Mutating a minibinder against a PIN domain protein

The target is a PIN domain-containing protein from the Terrabacteria group.

Target sequence: MSASRTLVFDTSPLCHFARSDWLGVLKAVVGERAAVIPDVVAFELRNLASNDDRIGAVLRAPWIEHRELRNPQELAAFAQFSARLVRRNRNRGEAGVLALARTLPGIAVVDDAAGRRAARDYSIEYCPTLRLLCEAIRTGLLTVPLVSALADDLLINEYRLPFAPGGFEKWAREHGMLE

Starting binder sequence: QLSEDEEEAEEYMFVFFLFLIKELLELLDDPDDDDDEDEEEAEFLLKIIKRFLNYFKDNYPDLFEKLLKFF

A model of the two together, with the target as the first chain:
């Protein structure tokens, strides 16, 4: 991933980093790249923040740019991805993320299987949260023990990861993520 | 003249616009709920709906005028 590329974040990664008190490390991982959320994600975060001020920190973070989906290309992409992803008025945030990632363009930070599949099917560049963390290890910004502790905290706060607590390093090496 | 991709995109936009209208009407037709969260969601949906409506006003003025009869 290029350091000059814009990262477009879904609600879940931001919410869970905030709830686990790891939002500051996420900022460091983003580095000099632009970090953007569509207004549909900001709306979802605002609703969640009403019961948890740690999530409010995301909305107040000056390094996260808020973008409205307004121009015709953005609206068309949002409609297309909503038709693919939205179930019972859910996943509007993820559809907005893919819409922005297509139109900016940018890299979608999405972890949900449906969102990842949609990104692949439509050739939208995406980077799951774990890949972003592994990139930070490869570049020397973070260490394996630090990311392992971070991943365990995410799991404690019920973020879905493809391993159990203590399993980050084994998973990362099996998938060639640290090379 | 629209390309095939542009026609497909506009079909998604119209279908999604109708879906948003349906969702808004369902939120507004809840007699037992004075929940501030539903009101905030309705306001946000109206914001999104207006963006699509403005697109139709600018690009399909005859359709826009017909849609105005339902609002």
């Amino acid at each position: 991933m290029s350091a000059s590329r814009t990262l477009v974040f879904d609600t879940s990664p931001l919410c869970h980093f905030a709830r686990s008190d790891w939002l500051g490390v996420l900022k460091a991982v983003v580095g000099e790249r632009a970090a953007v959320i569509p207004d549909v994600v900001a709306f979802e975060l605002r609703n969640l923040a009403s019961n948890d001020d740690r999530i409010g920190a995301v909305l107040r973070a000056p390094w996260i740019e808020h973008r409205e989906l307004r121009n015709p290309q953005e609206l068309a992409a949002f409609a297309q991805f909503s038709a693919r992803l939205v179930r019972r008025n859910r996943n509007r945030g993820e559809a907005g993320v893919l819409a922005l990632a297509r139109t900016l363009p940018g890299i979608a930070v999405v972890d949900d299987a449906a969102g990842r599949r949609a990104a692949r099917d439509y050739s939208i560049e995406y980077c799951p949260t774990l890949r972003l963390l592994c990139e930070a290890i490869r570049t020397g910004l973070l260490t394996v023990p630090l990311v392992s502790a971070l991943a365990d905290d995410l799991l404690i706060n019920e973020y879905r990861l493809p391993f159990a607590p203590g399993g980050f390093e084994k998973w990362a090496r099996e998938h060639g993520m640290l090379e | 003249q629209l390309s095939e991709d542009e026609e497909e995109a506009e079909e998604y936009m119209f279908v999604f616009f109708l879906f948003l209208i349906k969702e808004l009407l369902e939120l507004l037709d809840d007699p037992d709920d004075d929940d501030d969260e539903d009101e905030e969601e309705a306001e946000f949906l109206l914001k999104i709906i207006k963006r699509f409506l403005n697109y139709f006003k600018d690009n399909y003025p005859d359709l826009f005028e017909k849609l105005l009869k339902f609002f």

All structures and binding outcomes here are computed predictions, not experimental measurements.

What happens when the binder is mutated from F to A at position 17? Computed binding goes up. Neither side chain, in the first helix, touches the target steadily, so contacts do not explain the gain. This mutant becomes the parent sequence, the best design so far and the basis for further mutations.

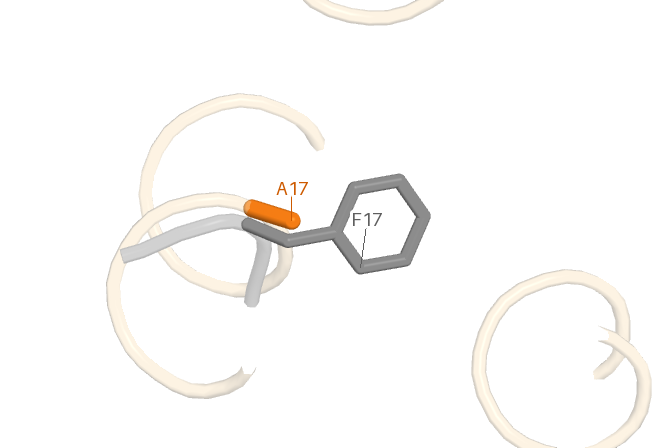
F to A at position 17, with the old side chain gray, the new one orange, and no target residue (otherwise blue) near enough to draw. Throughout, dashed lines are the polar contacts of just the one model drawn; the discussion ignores those that don't recur across predictions.

How does D to K at position 36 compare? Predicted affinity is about the same, and the parent sequence stays. This second-helix position makes no lasting target contact with either charge, which may explain the indifference.

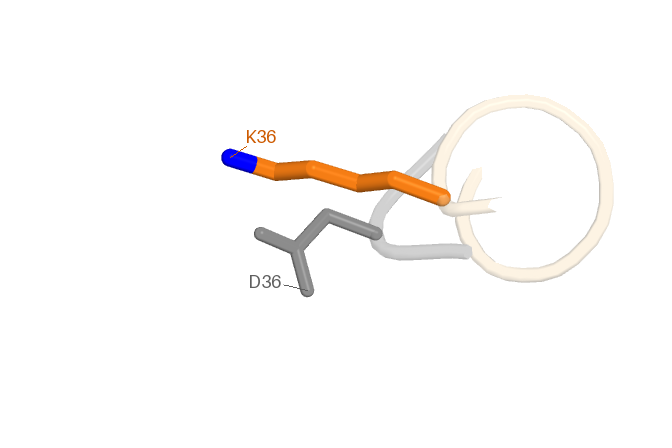
D to K at position 36, with no target residue close enough to show.

What about E to A at position 40 with R to I at position 51? The mutant is far less likely to bind, by the model, and has no reliable placement. Binder E40 only grazes target F43 and N47. Binder R51, also in the second helix, forms salt bridges with target D39 and E68, hydrogen-bonds to the L69 backbone, and rests against L75 and the like-charged R70. Isoleucine cannot make those polar bonds, a likely cause, though the pair does not isolate it.

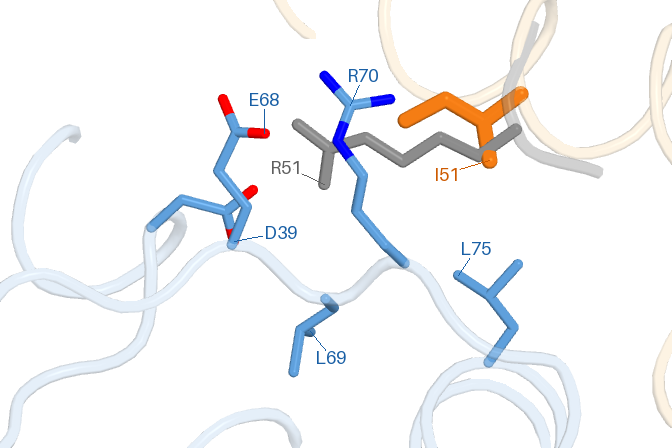
R to I at position 51, beside target D39, E68, L69, R70 and L75.

What follows from I to K at position 48 with F to Y at position 52? Computed binding holds roughly level, so neither is kept. Where I48 brushes target D39, V40 and F78, K48 bonds to D39 and the L69 backbone and touches F78. Y52 adds a hydrogen bond to the target L75 backbone but gives up contact with F78 and A79. Meanwhile, binder R51 loses its bonds to D39 and L69, and binder K47 its salt bridge to E68. Gains and losses may cancel.

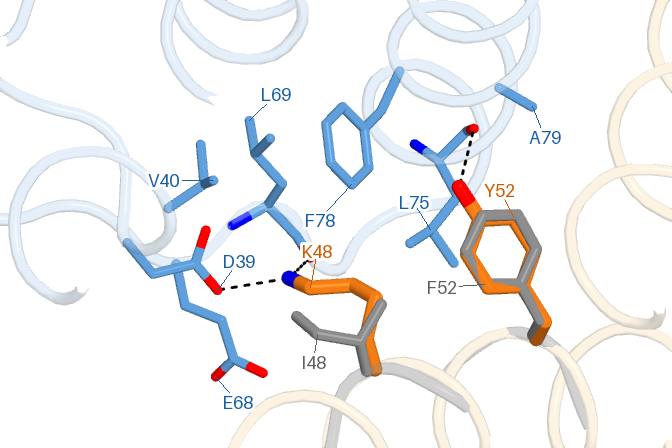
I to K at position 48 and F to Y at position 52, among target D39, E68, L69, L75 and F78.

What does R to I at position 51 do alone? Predicted affinity decreases sharply, and no dependable complex forms in the model. This mutation suffices for the loss, probably because a short hydrocarbon cannot satisfy the target's two acidic side chains and backbone.

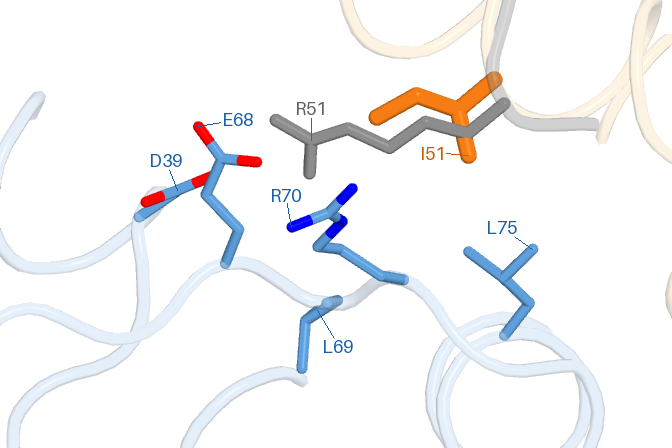
R to I at position 51, facing target D39, E68, L69, R70 and L75.

How does L to F at position 20 fare? It is expected to reduce affinity greatly, leaving the binding arrangement uncertain. Binder L20, in the first helix, has no steady target contact, so lost contacts are no explanation. The larger ring might disturb the binder's fold or its fit.

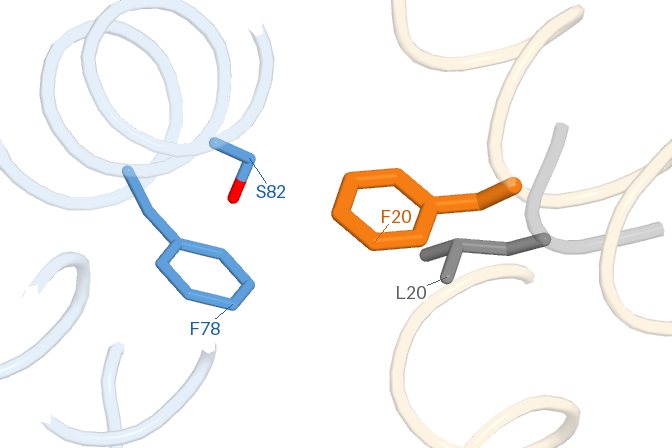
L to F at position 20, near target F78 and S82.

Suppose F to L at position 16 accompanies R to I at position 51: what results? Computed binding goes far down, with no trustworthy docking. Binder F16, in the first helix, lies against target F78, A79 and S82. Since losing R51 is already enough for such a drop, little is learned about leucine here.

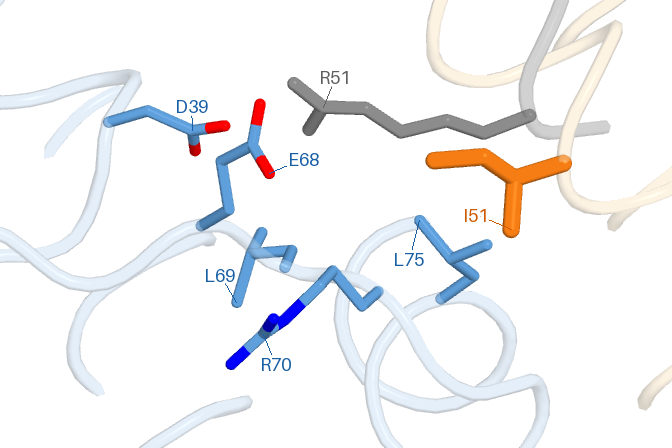
R to I at position 51, with target D39, E68, L69, R70 and L75 around it.

What is the effect of M to I at position 13 with L to Q at position 45? Predicted affinity falls steeply, and the model cannot place the binder with confidence. Binder M13 nestles against target L75 and A76, while binder L45 just reaches target R92. Branched isoleucine may fit worse than flexible methionine, or polar glutamine may weaken the binder's core; the effects cannot be separated.

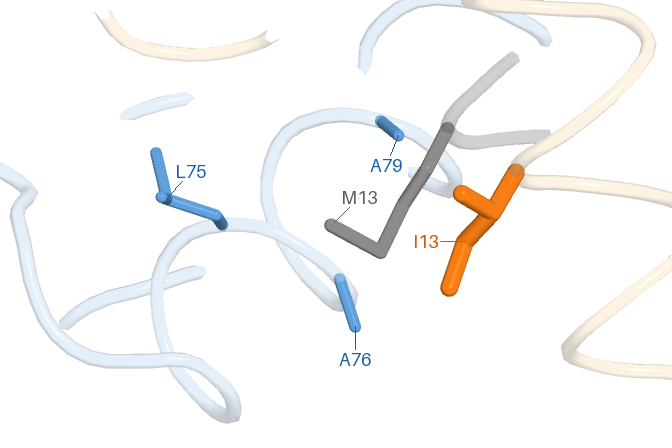
M to I at position 13, next to target L75, A76 and A79.

What comes of F to L at position 16 with F to Y at position 52? The pair is expected to enhance affinity, and both enter the parent sequence. L16 keeps the contacts with target F78, A79 and S82. Y52 trades contact with F78 and A79 for a hydrogen bond to the L75 backbone. Binder M13 now reaches A79, while binder E41 loses its salt bridge to target R92. The fit along this target helix may improve, but neither mutation can be credited alone.

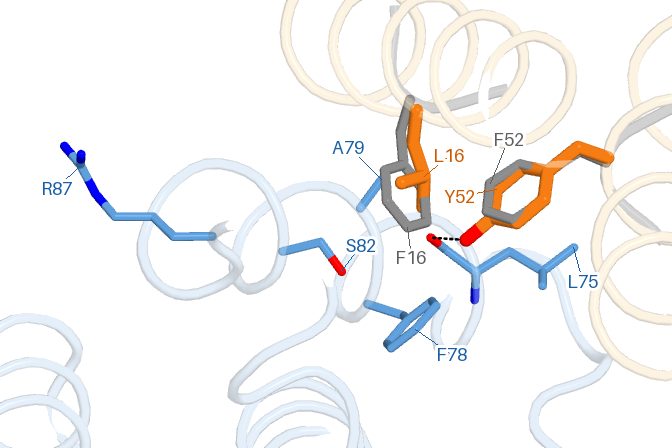
F to L at position 16 and Y replacing F at position 52, by target L75, F78, A79 and S82.

How about F to H at position 44 with Y to M at position 52? The model finds binding much less likely and settles on no clear orientation. Binder F44, in the second helix, covers target D39, V40 and F43, a partly nonpolar patch that may suit histidine poorly. Methionine also lacks the ring and hydroxyl that Y52 presents to L75. Either could be responsible.

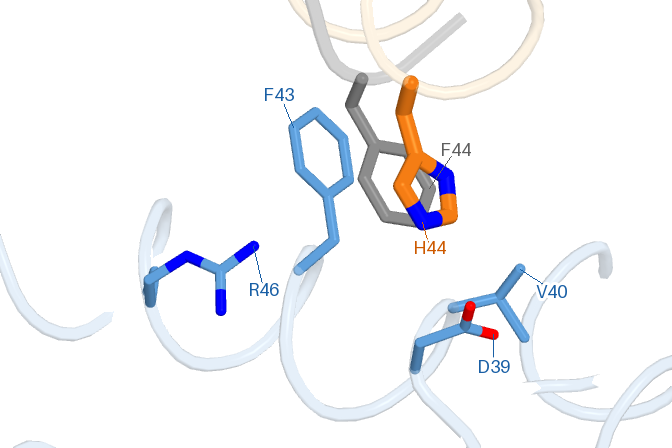
F to H at position 44, against target D39, V40, F43 and R46.

Where do R to F at position 51 and F to L at position 56 lead? Computed binding drops heavily, and the complex is unresolved. Binder F56 has no persistent target contact, so suspicion falls on position 51, where phenylalanine cannot replace arginine's salt bridges or hydrogen bond.

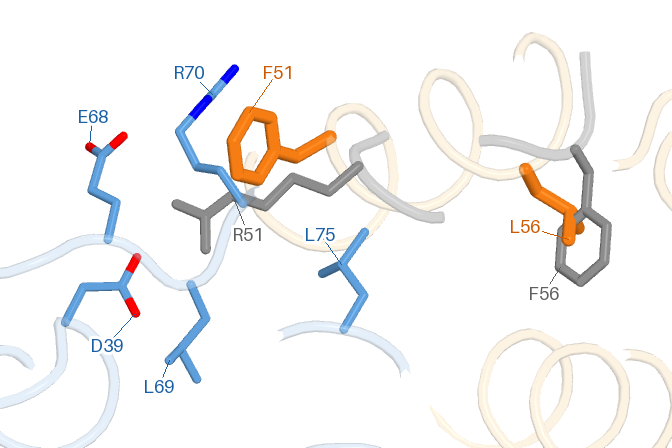
R to F at position 51 and F to L at position 56, overlaid on the earlier design's pose near target D39, E68, L69, R70 and L75.

What happens with E to R at position 40 and Y to F at position 52? Predicted affinity hardly moves, and the parent sequence stands. Binder position 40 only skims target F43 with either charge, arginine also brushing N47. F52 still touches L75 without the hydrogen bond, suggesting that bond is dispensable here.

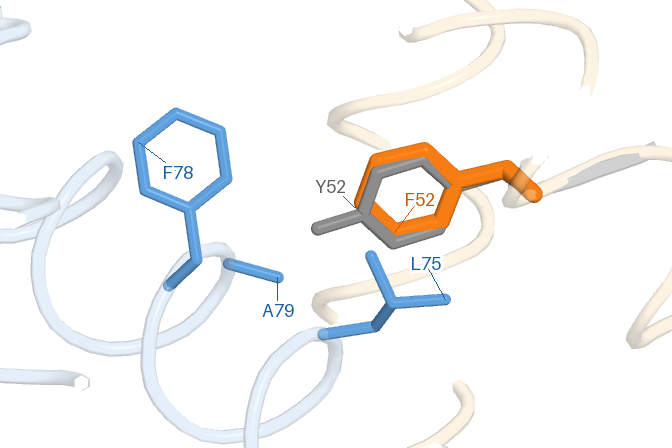
Y to F at position 52, alongside target L75, F78 and A79.

And L to F at position 16 with E to Q at position 23? The mutant is about as likely to bind, by the model, and is not adopted. F16 meets the same target residues as leucine, though binder Y12 and M13 lose touch with A79. Binder position 23 swaps a salt bridge to target R92 for a hydrogen bond to N89, perhaps an even exchange.

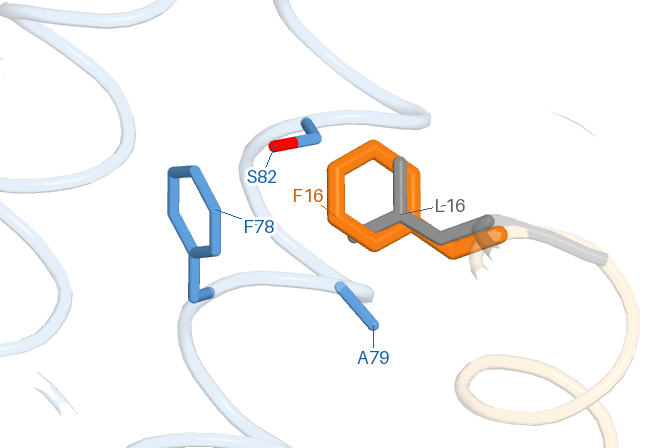
L to F at position 16, beside target F78, A79 and S82.

What do E to K at position 37 and L to V at position 63 bring? Predicted affinity increases, and the parent sequence takes both. Binder E37 has no steady partner, whereas the longer lysine donates a hydrogen bond to target S50. Binder E23 also gains a hydrogen bond to N89. Position 63, in the third helix, makes no regular target contact either way. The new bonds plausibly help, but an indirect effect of valine remains possible.

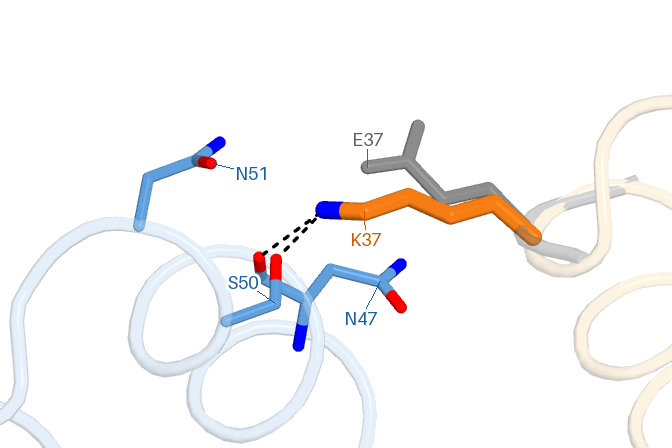
E to K at position 37, near target N47, S50 and N51.

How does the binder respond to L to F at position 20 with R to I at position 51? Computed binding plunges, with no credible bound structure. Binder L20 now grazes target R92, and R51 still holds D39, E68 and L69. Each mutation has caused a large predicted loss alone, and the intervening changes do not rescue the pair.

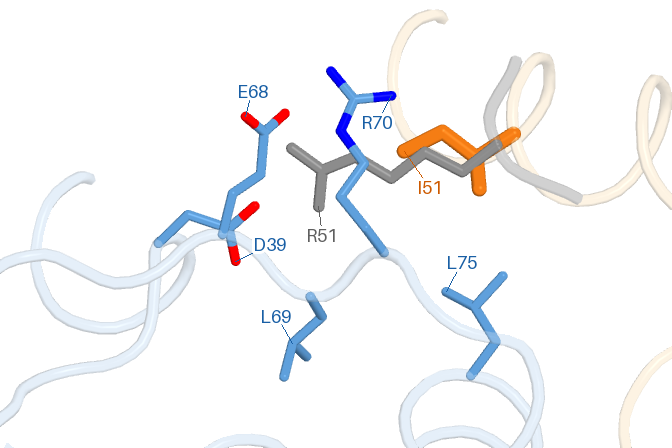
R to I at position 51, amid target D39, E68, L69, R70 and L75.

What about D to L at position 38 with I to K at position 48? Computed binding goes down. Binder position 38 has no stable target contact before or after. K48 again takes target D39 and the L69 backbone as R51 loses them, and binder E23 loses some contact with N89. The lysine appears to compete with the arginine.

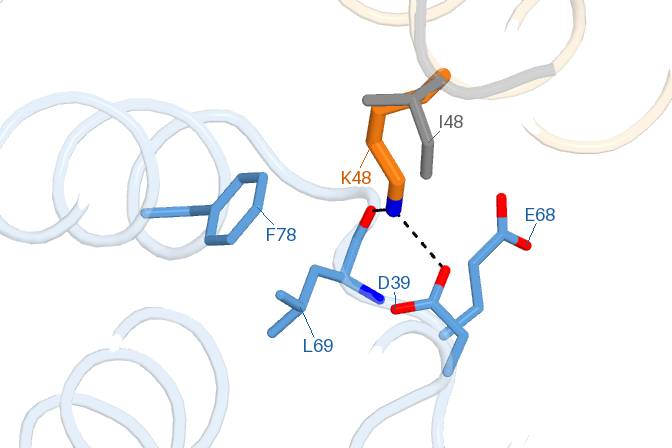
I to K at position 48, by target D39, E68, L69 and F78.

What results from L to A at position 20 with R to K at position 51? Affinity is expected to fall greatly, and the binder's position becomes indeterminate. Lysine keeps the charge but lacks arginine's broad head, which can bond several target partners at once. Alternatively, alanine may leave a gap in the binder, so lysine cannot be blamed outright.

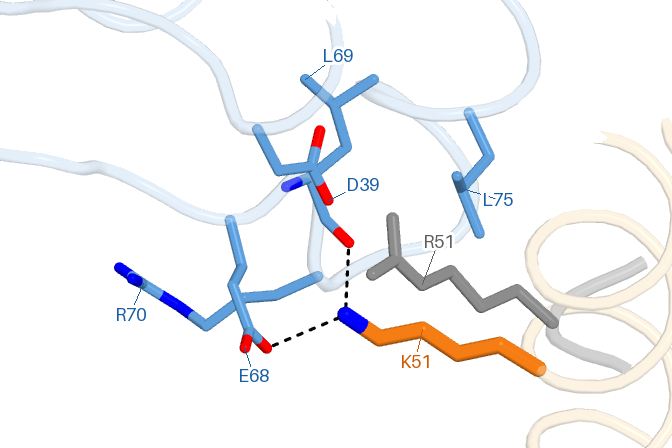
R to K at position 51, facing target D39, E68, L69, R70 and L75.

How do E to A at position 40 and I to K at position 48 perform? Predicted affinity decreases. Binder A40 keeps only a glancing contact with target F43. K48 once more displaces R51 from D39 and L69, and E23 loosens from N89. That competition accompanies two predicted losses and one level result, suggesting a cost that tyrosine, introduced alongside it in the level case, may have offset.

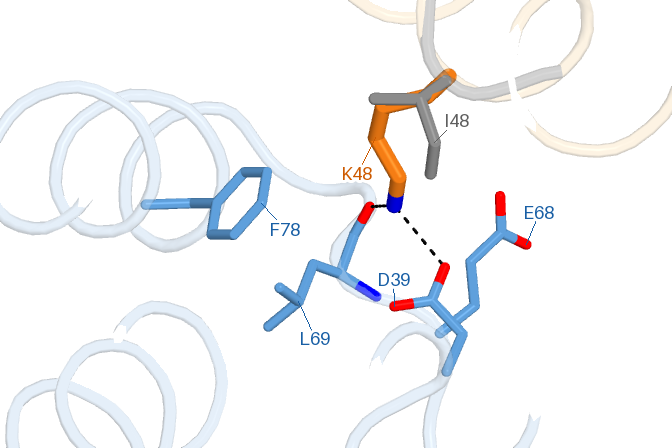
I to K at position 48, close to target D39, E68, L69 and F78.

The best design carries L16, A17, K37, Y52 and V63. Its predicted affinity is far above the starting binder's, and its modelled interface is confident.

Final binder sequence: QLSEDEEEAEEYMFVLALFLIKELLELLDDPDDDDDKDEEEAEFLLKIIKRYLNYFKDNYPDVFEKLLKFF

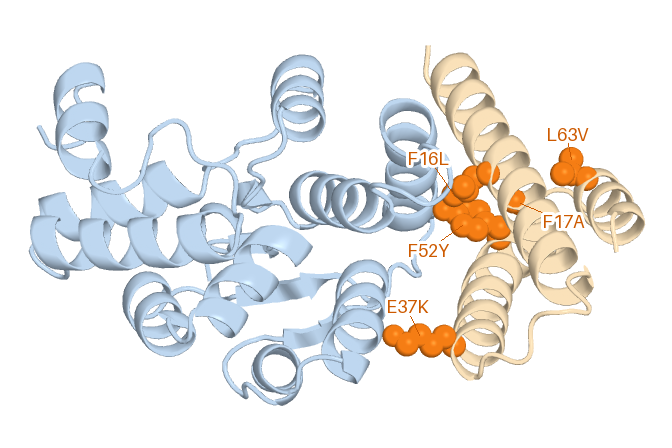
The final complex, with the target pale blue, the binder pale orange, and side chains differing from the start as orange spheres.

For this target, the predictions favor arginine at binder position 51, bonded to target D39, E68 and the L69 backbone. Around it, they favor nonpolar or aromatic side chains: binder Y12, M13, L16 and Y52 along the target helix from L75 to A83, F44 on V40 and F43, and Y55 on P72. Position 16 appears to accept leucine or phenylalanine, and position 52 tyrosine or phenylalanine. Polar partners complete the interface, with binder K37 at target S50 and binder E23 at N89 and R92, while alanine is preferred to phenylalanine at position 17. The predictions argue against replacing R51, setting a rival lysine at position 48, or putting phenylalanine at position 20. Changes to M13, F44 and L45 also warrant caution, though their large predicted losses come only from double mutants.